The binder, a nanobody, covers a mostly helical surface of a DUF4145 domain-containing protein from Hyphomicrobiales, where aromatic and aliphatic side chains lie among acidic ones and beside a short loop. All structures and binding effects described here are computed, and only experiments could confirm them.

Target sequence: MMKKASHLDKYAALFHEKMGQIDPLLQAVLTGHLIIETALDNILTIVFFHPEHVFKEARLGFSQKVQIVRAYCLRKDDNSIWDLILAVNSVRNEIAHNLAGEKRDARLQQLRSLFTAEVNGEMPTALEVEWKSLKDVPDQVIMVWACSLCTGFLGEFEADISSLRNMIDALDANINPDLERVARKTPEEAKARMKKAAKGGRTMRFRQEPSGSDGGSTG

Starting nanobody: QLQLQESGPGLVKPSETLSLTCTVSGGPVLIFGRATSWIRQPPGKGLEWIGHIYHSRITDYNPSLENRVTISVDTSKNQFSLKLSSVTAADTAVYYCARFWGFVFDPDFRSYRGQGTLVTVSS

Residues are numbered sequentially along each chain, not by an antibody scheme. Each trial is made from, and compared with, the working design, meaning the best variant up to that point.

## Trial 1: positions 55 and 56

The swaps p.His55Arg and p.Ser56Tyr alter neighbouring CDR2 residues whose backbones both hydrogen-bond to target Glu156. Predicted affinity falls sharply, and neither swap is kept. The variant has no reliable placement on the target. The larger side chains may keep the loop from approaching Glu156, though their separate effects are unknown.

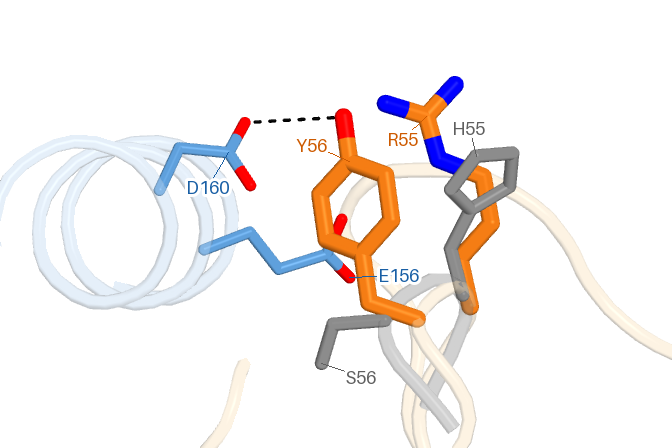
The swaps p.His55Arg and p.Ser56Tyr near target Glu156 and Asp160, with old side chains gray, new ones orange and target residues blue. The close-ups each come from a single predicted structure, whose polar contacts are dashed; a bond that most other predictions lack is treated as absent in the text.

## Trial 2: positions 60 and 111

Here p.Asp60Ile changes a CDR2 residue with no steady target contact, while p.Ser111Phe changes a CDR3 residue that hydrogen-bonds through its backbone to target Thr125. The pair is predicted to be tolerated, with no clear gain, so the working design stands. Binder Ile60 also lacks a steady partner, and Phe111 only grazes target Pro124 and Thr125. An added hydrogen bond from binder Ser56 to target Glu156 may offset the lost backbone bonds.

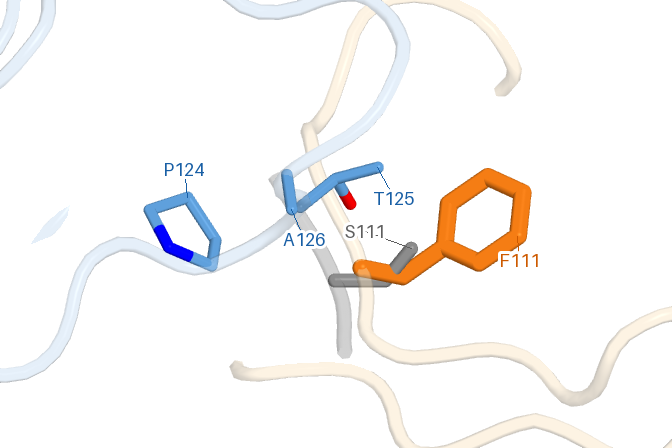
The swap p.Ser111Phe beside target Pro124, Thr125 and Ala126.

## Trial 3: positions 54 and 60

In CDR2, p.Tyr54Asn replaces a ring that brushes target Glu156, and p.Asp60Gly removes a side chain with no lasting target contact. This variant scores far below the working design and is dropped. Its binding position is uncertain, so contacts cannot explain the loss, though glycine's flexibility or the missing ring might unsettle the loop.

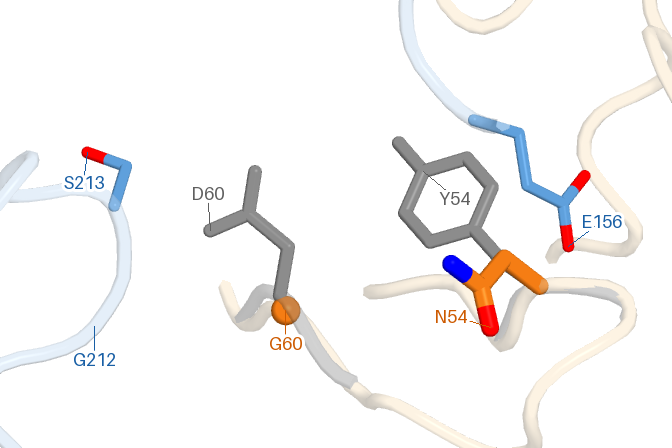
The swaps p.Tyr54Asn and p.Asp60Gly, laid onto the working design's pose, with target Glu156, Gly212 and Ser213.

## Trial 4: position 33

The swap p.Gly33His adds a ring to a CDR1 residue whose backbone hydrogen-bonds to target Glu156. The modelled interaction gets much weaker, and glycine stays. No dependable complex emerges, probably because histidine lacks room so close to the helix or disfavors the backbone shape that glycine allows.

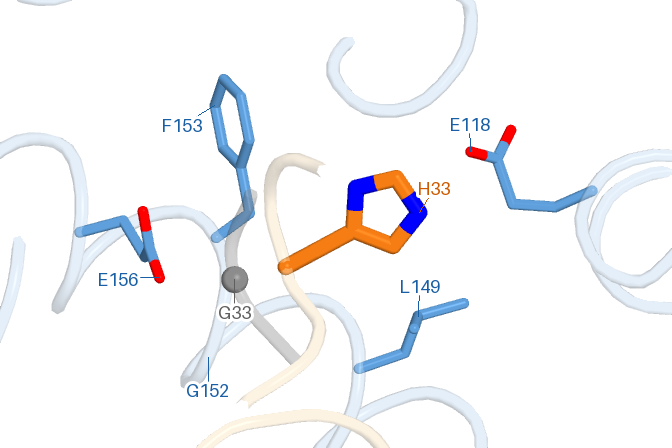
The swap p.Gly33His among target Glu118, Leu149, Gly152, Phe153 and Glu156.

## Trial 5: position 34

In CDR1, p.Arg34Tyr replaces an arginine that forms a salt bridge with target Glu118, hydrogen-bonds to its backbone and rests against target Leu149. The swap is predicted to be severely damaging and is discarded. The nanobody no longer docks convincingly. Tyrosine likely cannot substitute for a flexible, positively charged side chain at this acidic spot.

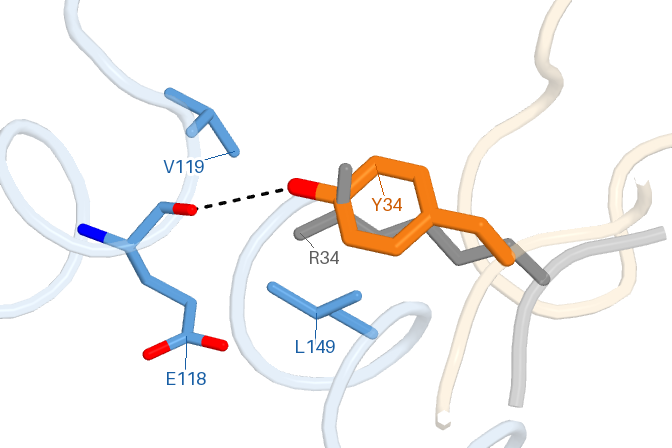
The swap p.Arg34Tyr with target Glu118, Val119 and Leu149.

## Trial 6: position 110

The swap p.Arg110Ser shortens a CDR3 side chain lying against target Pro124 and Trp145. Predicted affinity rises, and this variant becomes the working design. Serine makes only glancing contact with those two residues, and binder Phe103 loses its packing against target Glu156. Reduced contact does not explain the gain, but a bulky, charged arginine may be costly to hold against this nonpolar patch.

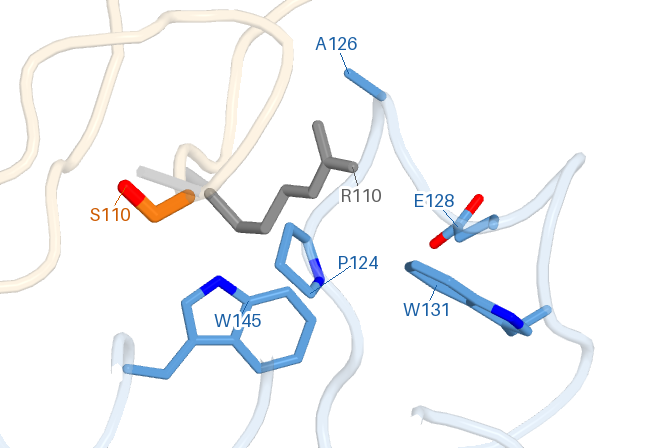
The swap p.Arg110Ser near target Pro124, Ala126, Glu128, Trp131 and Trp145.

## Trial 7: positions 34 and 56

This trial combines p.Arg34Ile with p.Ser56Tyr. In the working design, Arg34 hydrogen-bonds to the backbone of target Glu118 and leans on Leu149, while the binder's Ser56 backbone bonds to target Glu156. The variant is expected to be a far weaker binder and is set aside. It has no well-defined bound position. Isoleucine's lack of a polar tip, tyrosine's bulk, or both could be responsible.

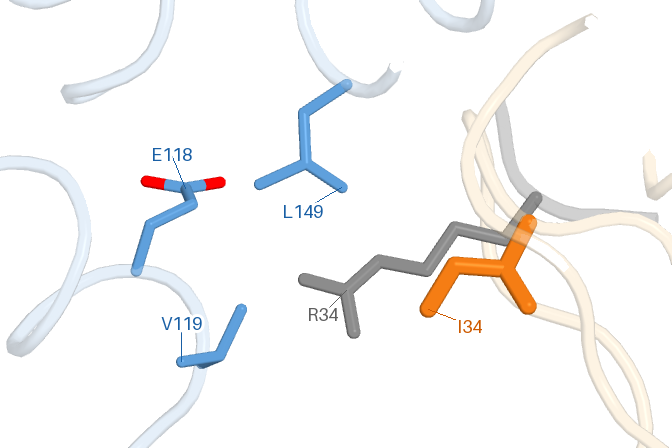
The swap p.Arg34Ile, superimposed on the working design's pose, with target Glu118, Val119 and Leu149.

## Trial 8: position 102

With p.Gly102Arg, a long, charged residue replaces a CDR3 glycine that skims target Ser148 and Gly152. The result scores far below the working design, which keeps its glycine. No trustworthy arrangement of the two proteins is found, suggesting that the loop passes too near the helix to accommodate arginine.

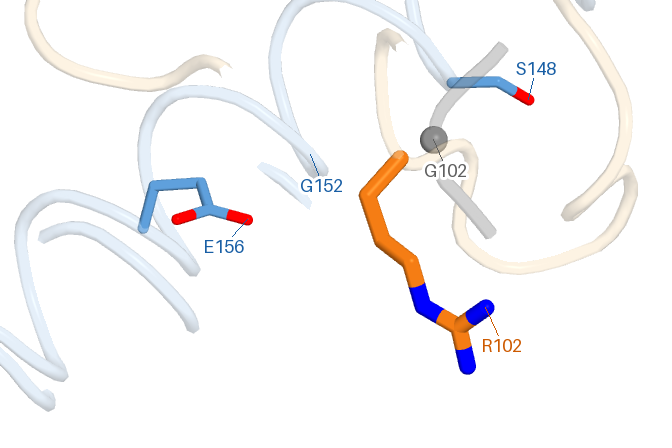
The swap p.Gly102Arg beside target Ser148, Gly152 and Glu156.

## Trial 9: positions 54 and 111

The swap p.Tyr54Ser removes a ring now packed against target Glu156, and p.Ser111Thr adds a methyl group to a residue bonded backbone to backbone with target Thr125. The modelled interaction gets stronger, and both swaps are carried forward.

Binder Ser54 hydrogen-bonds to Glu156 while still lying against it, and Thr111 keeps the backbone bond. Elsewhere in the binder, Arg34 regains its salt bridge to target Glu118, Ser56 bonds to target Asp160, and Phe103 again meets Glu156, although Trp101 loses a backbone bond to target Ser148. A small hydroxyl side chain at position 54 plausibly suits the acidic surface, but neither swap is tested alone.

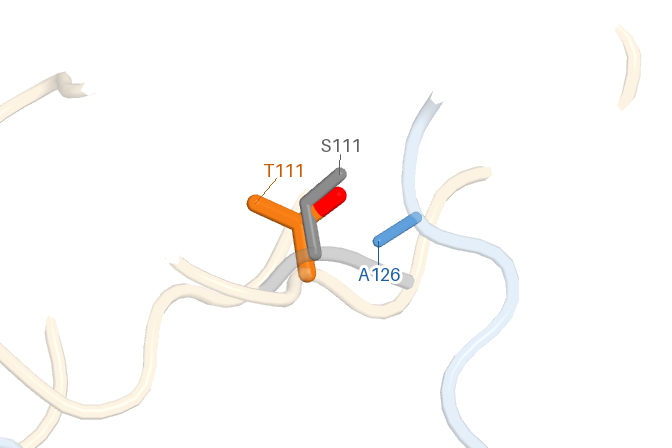
The swap p.Ser111Thr next to target Ala126.

## Trial 10: positions 32, 101 and 111

Three swaps come together: p.Phe32Tyr, p.Trp101Phe and p.Thr111Ser. In CDR1, Phe32 lies against target Phe153, Glu156, Phe157 and Asp160. In CDR3, Trp101 sits among target Phe115, Val119, Pro124, Trp145 and Leu149, and Thr111 shares a backbone bond with target Thr125. The combination is predicted to be advantageous and becomes the working design.

Tyr32 preserves the ring packing and adds hydrogen bonds to target Asp160 and the backbones of Glu156 and Phe157. Phe101 keeps the same nonpolar partners and gains a backbone bond to target Ser148. Ser111 only brushes the target, and binder Arg34 exchanges its bonds to target Glu118 for a salt bridge with Glu122. The new hydrogen bonds may outweigh the losses, though no single swap can be credited.

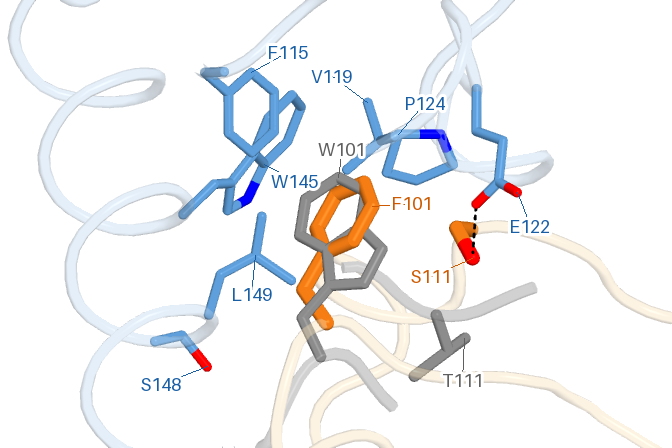
The swaps p.Trp101Phe and p.Thr111Ser with target Phe115, Val119, Glu122, Pro124, Trp145, Ser148 and Leu149.

## Trial 11: position 34

The swap p.Arg34His replaces the arginine that now pairs with target Glu122 and rests on Leu149. Predicted affinity falls, so arginine is retained. Histidine keeps the Leu149 contact but loses the salt bridge, presumably because it is shorter and mostly uncharged at neutral pH.

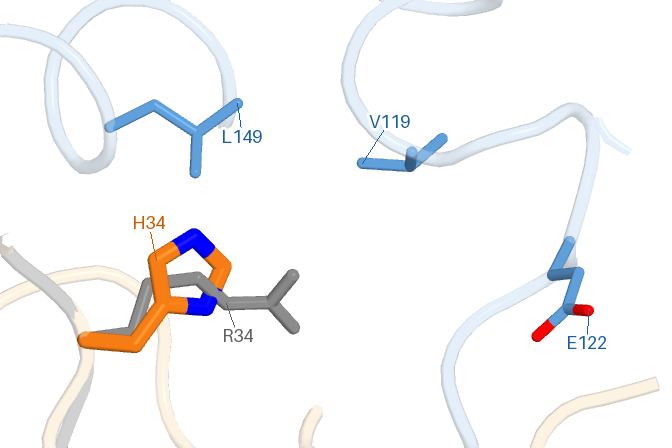
The swap p.Arg34His near target Val119, Glu122 and Leu149.

## Trial 12: positions 101 and 109

In CDR3, p.Phe101Pro removes the ring seated in the target's nonpolar cluster, and p.Phe109Leu removes one lying on target Trp145 and Ser148. A much weaker binder is expected, and both phenylalanines stay.

The nanobody shifts position. Pro101 keeps its other contacts but no longer reaches target Phe115 or Val119, and Leu109 meets target Val144 instead. Binder Tyr32 and Ser56 also lose packing against target Phe157 and Glu156, respectively. The smaller side chains probably seat CDR3 less well, with each swap's share unresolved.

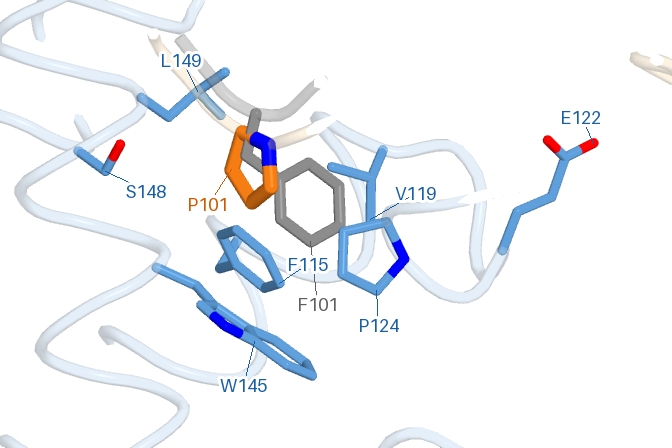
The swap p.Phe101Pro among target Phe115, Val119, Pro124, Trp145, Ser148 and Leu149.

## Trial 13: positions 32 and 109

Here p.Tyr32Asn replaces the ring that packs and hydrogen-bonds along the target helix from Phe153 to Asp160, while p.Phe109Met replaces the ring against target Trp145 and Ser148. The pair is predicted to be highly damaging and is not adopted. In a shifted complex, Asn32 merely grazes target Phe153 and Glu156, Met109 hardly reaches target Val144, and binder Ser56 stops packing against Glu156. Lost aromatic packing at either site could account for the drop.

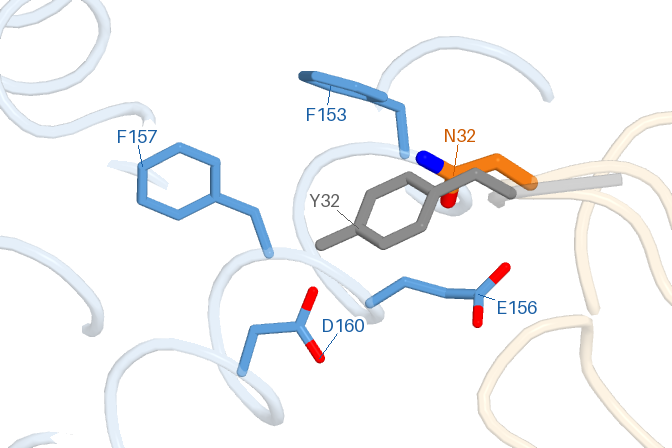
The swap p.Tyr32Asn in the double variant, with target Phe153, Glu156, Phe157 and Asp160.

## Trial 14: position 32

Made alone, p.Tyr32Asn changes the residue contacting target Phe153, Glu156, Phe157 and Asp160 while leaving binder Phe109 in place. The modelled interaction gets far weaker, and the working design is unchanged. Asparagine packs only against Phe153 and makes none of tyrosine's hydrogen bonds. This swap suffices for a large predicted loss, likely because a short amide cannot span the surface that a ring covers.

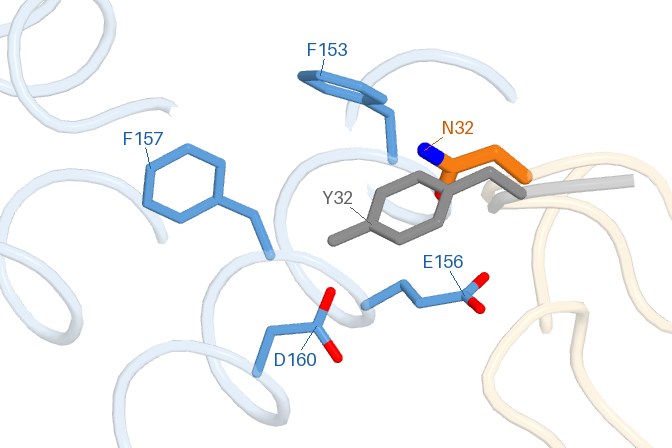
The single swap p.Tyr32Asn with target Phe153, Glu156, Phe157 and Asp160.

## The resulting design

The best design overall comes from trial 10 and scores far above the start. It carries p.Phe32Tyr, p.Tyr54Ser, p.Trp101Phe and p.Arg110Ser, with position 111 back at serine, and its interface is predicted with confidence.

Final nanobody: QLQLQESGPGLVKPSETLSLTCTVSGGPVLIYGRATSWIRQPPGKGLEWIGHISHSRITDYNPSLENRVTISVDTSKNQFSLKLSSVTAADTAVYYCARFFGFVFDPDFSSYRGQGTLVTVSS

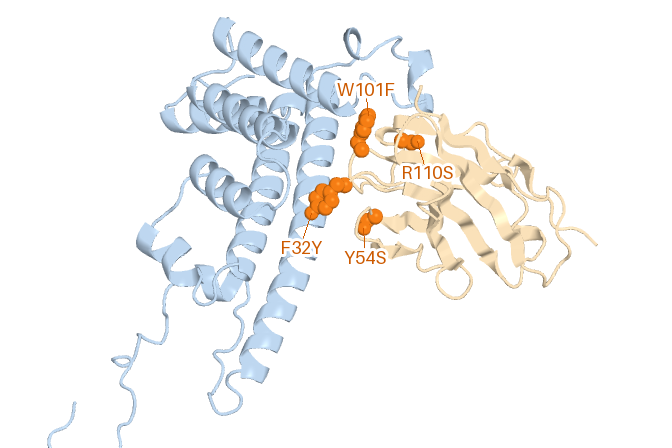
The whole final complex, with the target pale blue, the binder pale orange and side chains that differ from the start as orange spheres.

Against this target, the predictions favor aromatic anchors on the binder: tyrosine at 32, packing on target Phe153 and Phe157 and bonding to Asp160, and phenylalanine at 101, among target Phe115, Val119, Pro124, Trp145 and Leu149. Phenylalanine at 109 appears to support them, although it is changed only in combination. Around target Glu156 and Asp160, they favor backbone hydrogen bonds from binder positions 33, 55 and 56, together with small hydroxyl side chains at 54 and 56. Position 34 is best served by arginine, which can reach target Glu118 or Glu122, whereas 110 does better with serine than arginine.

The predictions argue against bulky replacements for binder Gly33 or Gly102, removing the charge at 34, or trading the ring at 32 for a short polar group. On the evidence of paired swaps, they also disfavor enlarging 55 and 56, combining asparagine at 54 with glycine at 60, and giving up the rings at 101 and 109.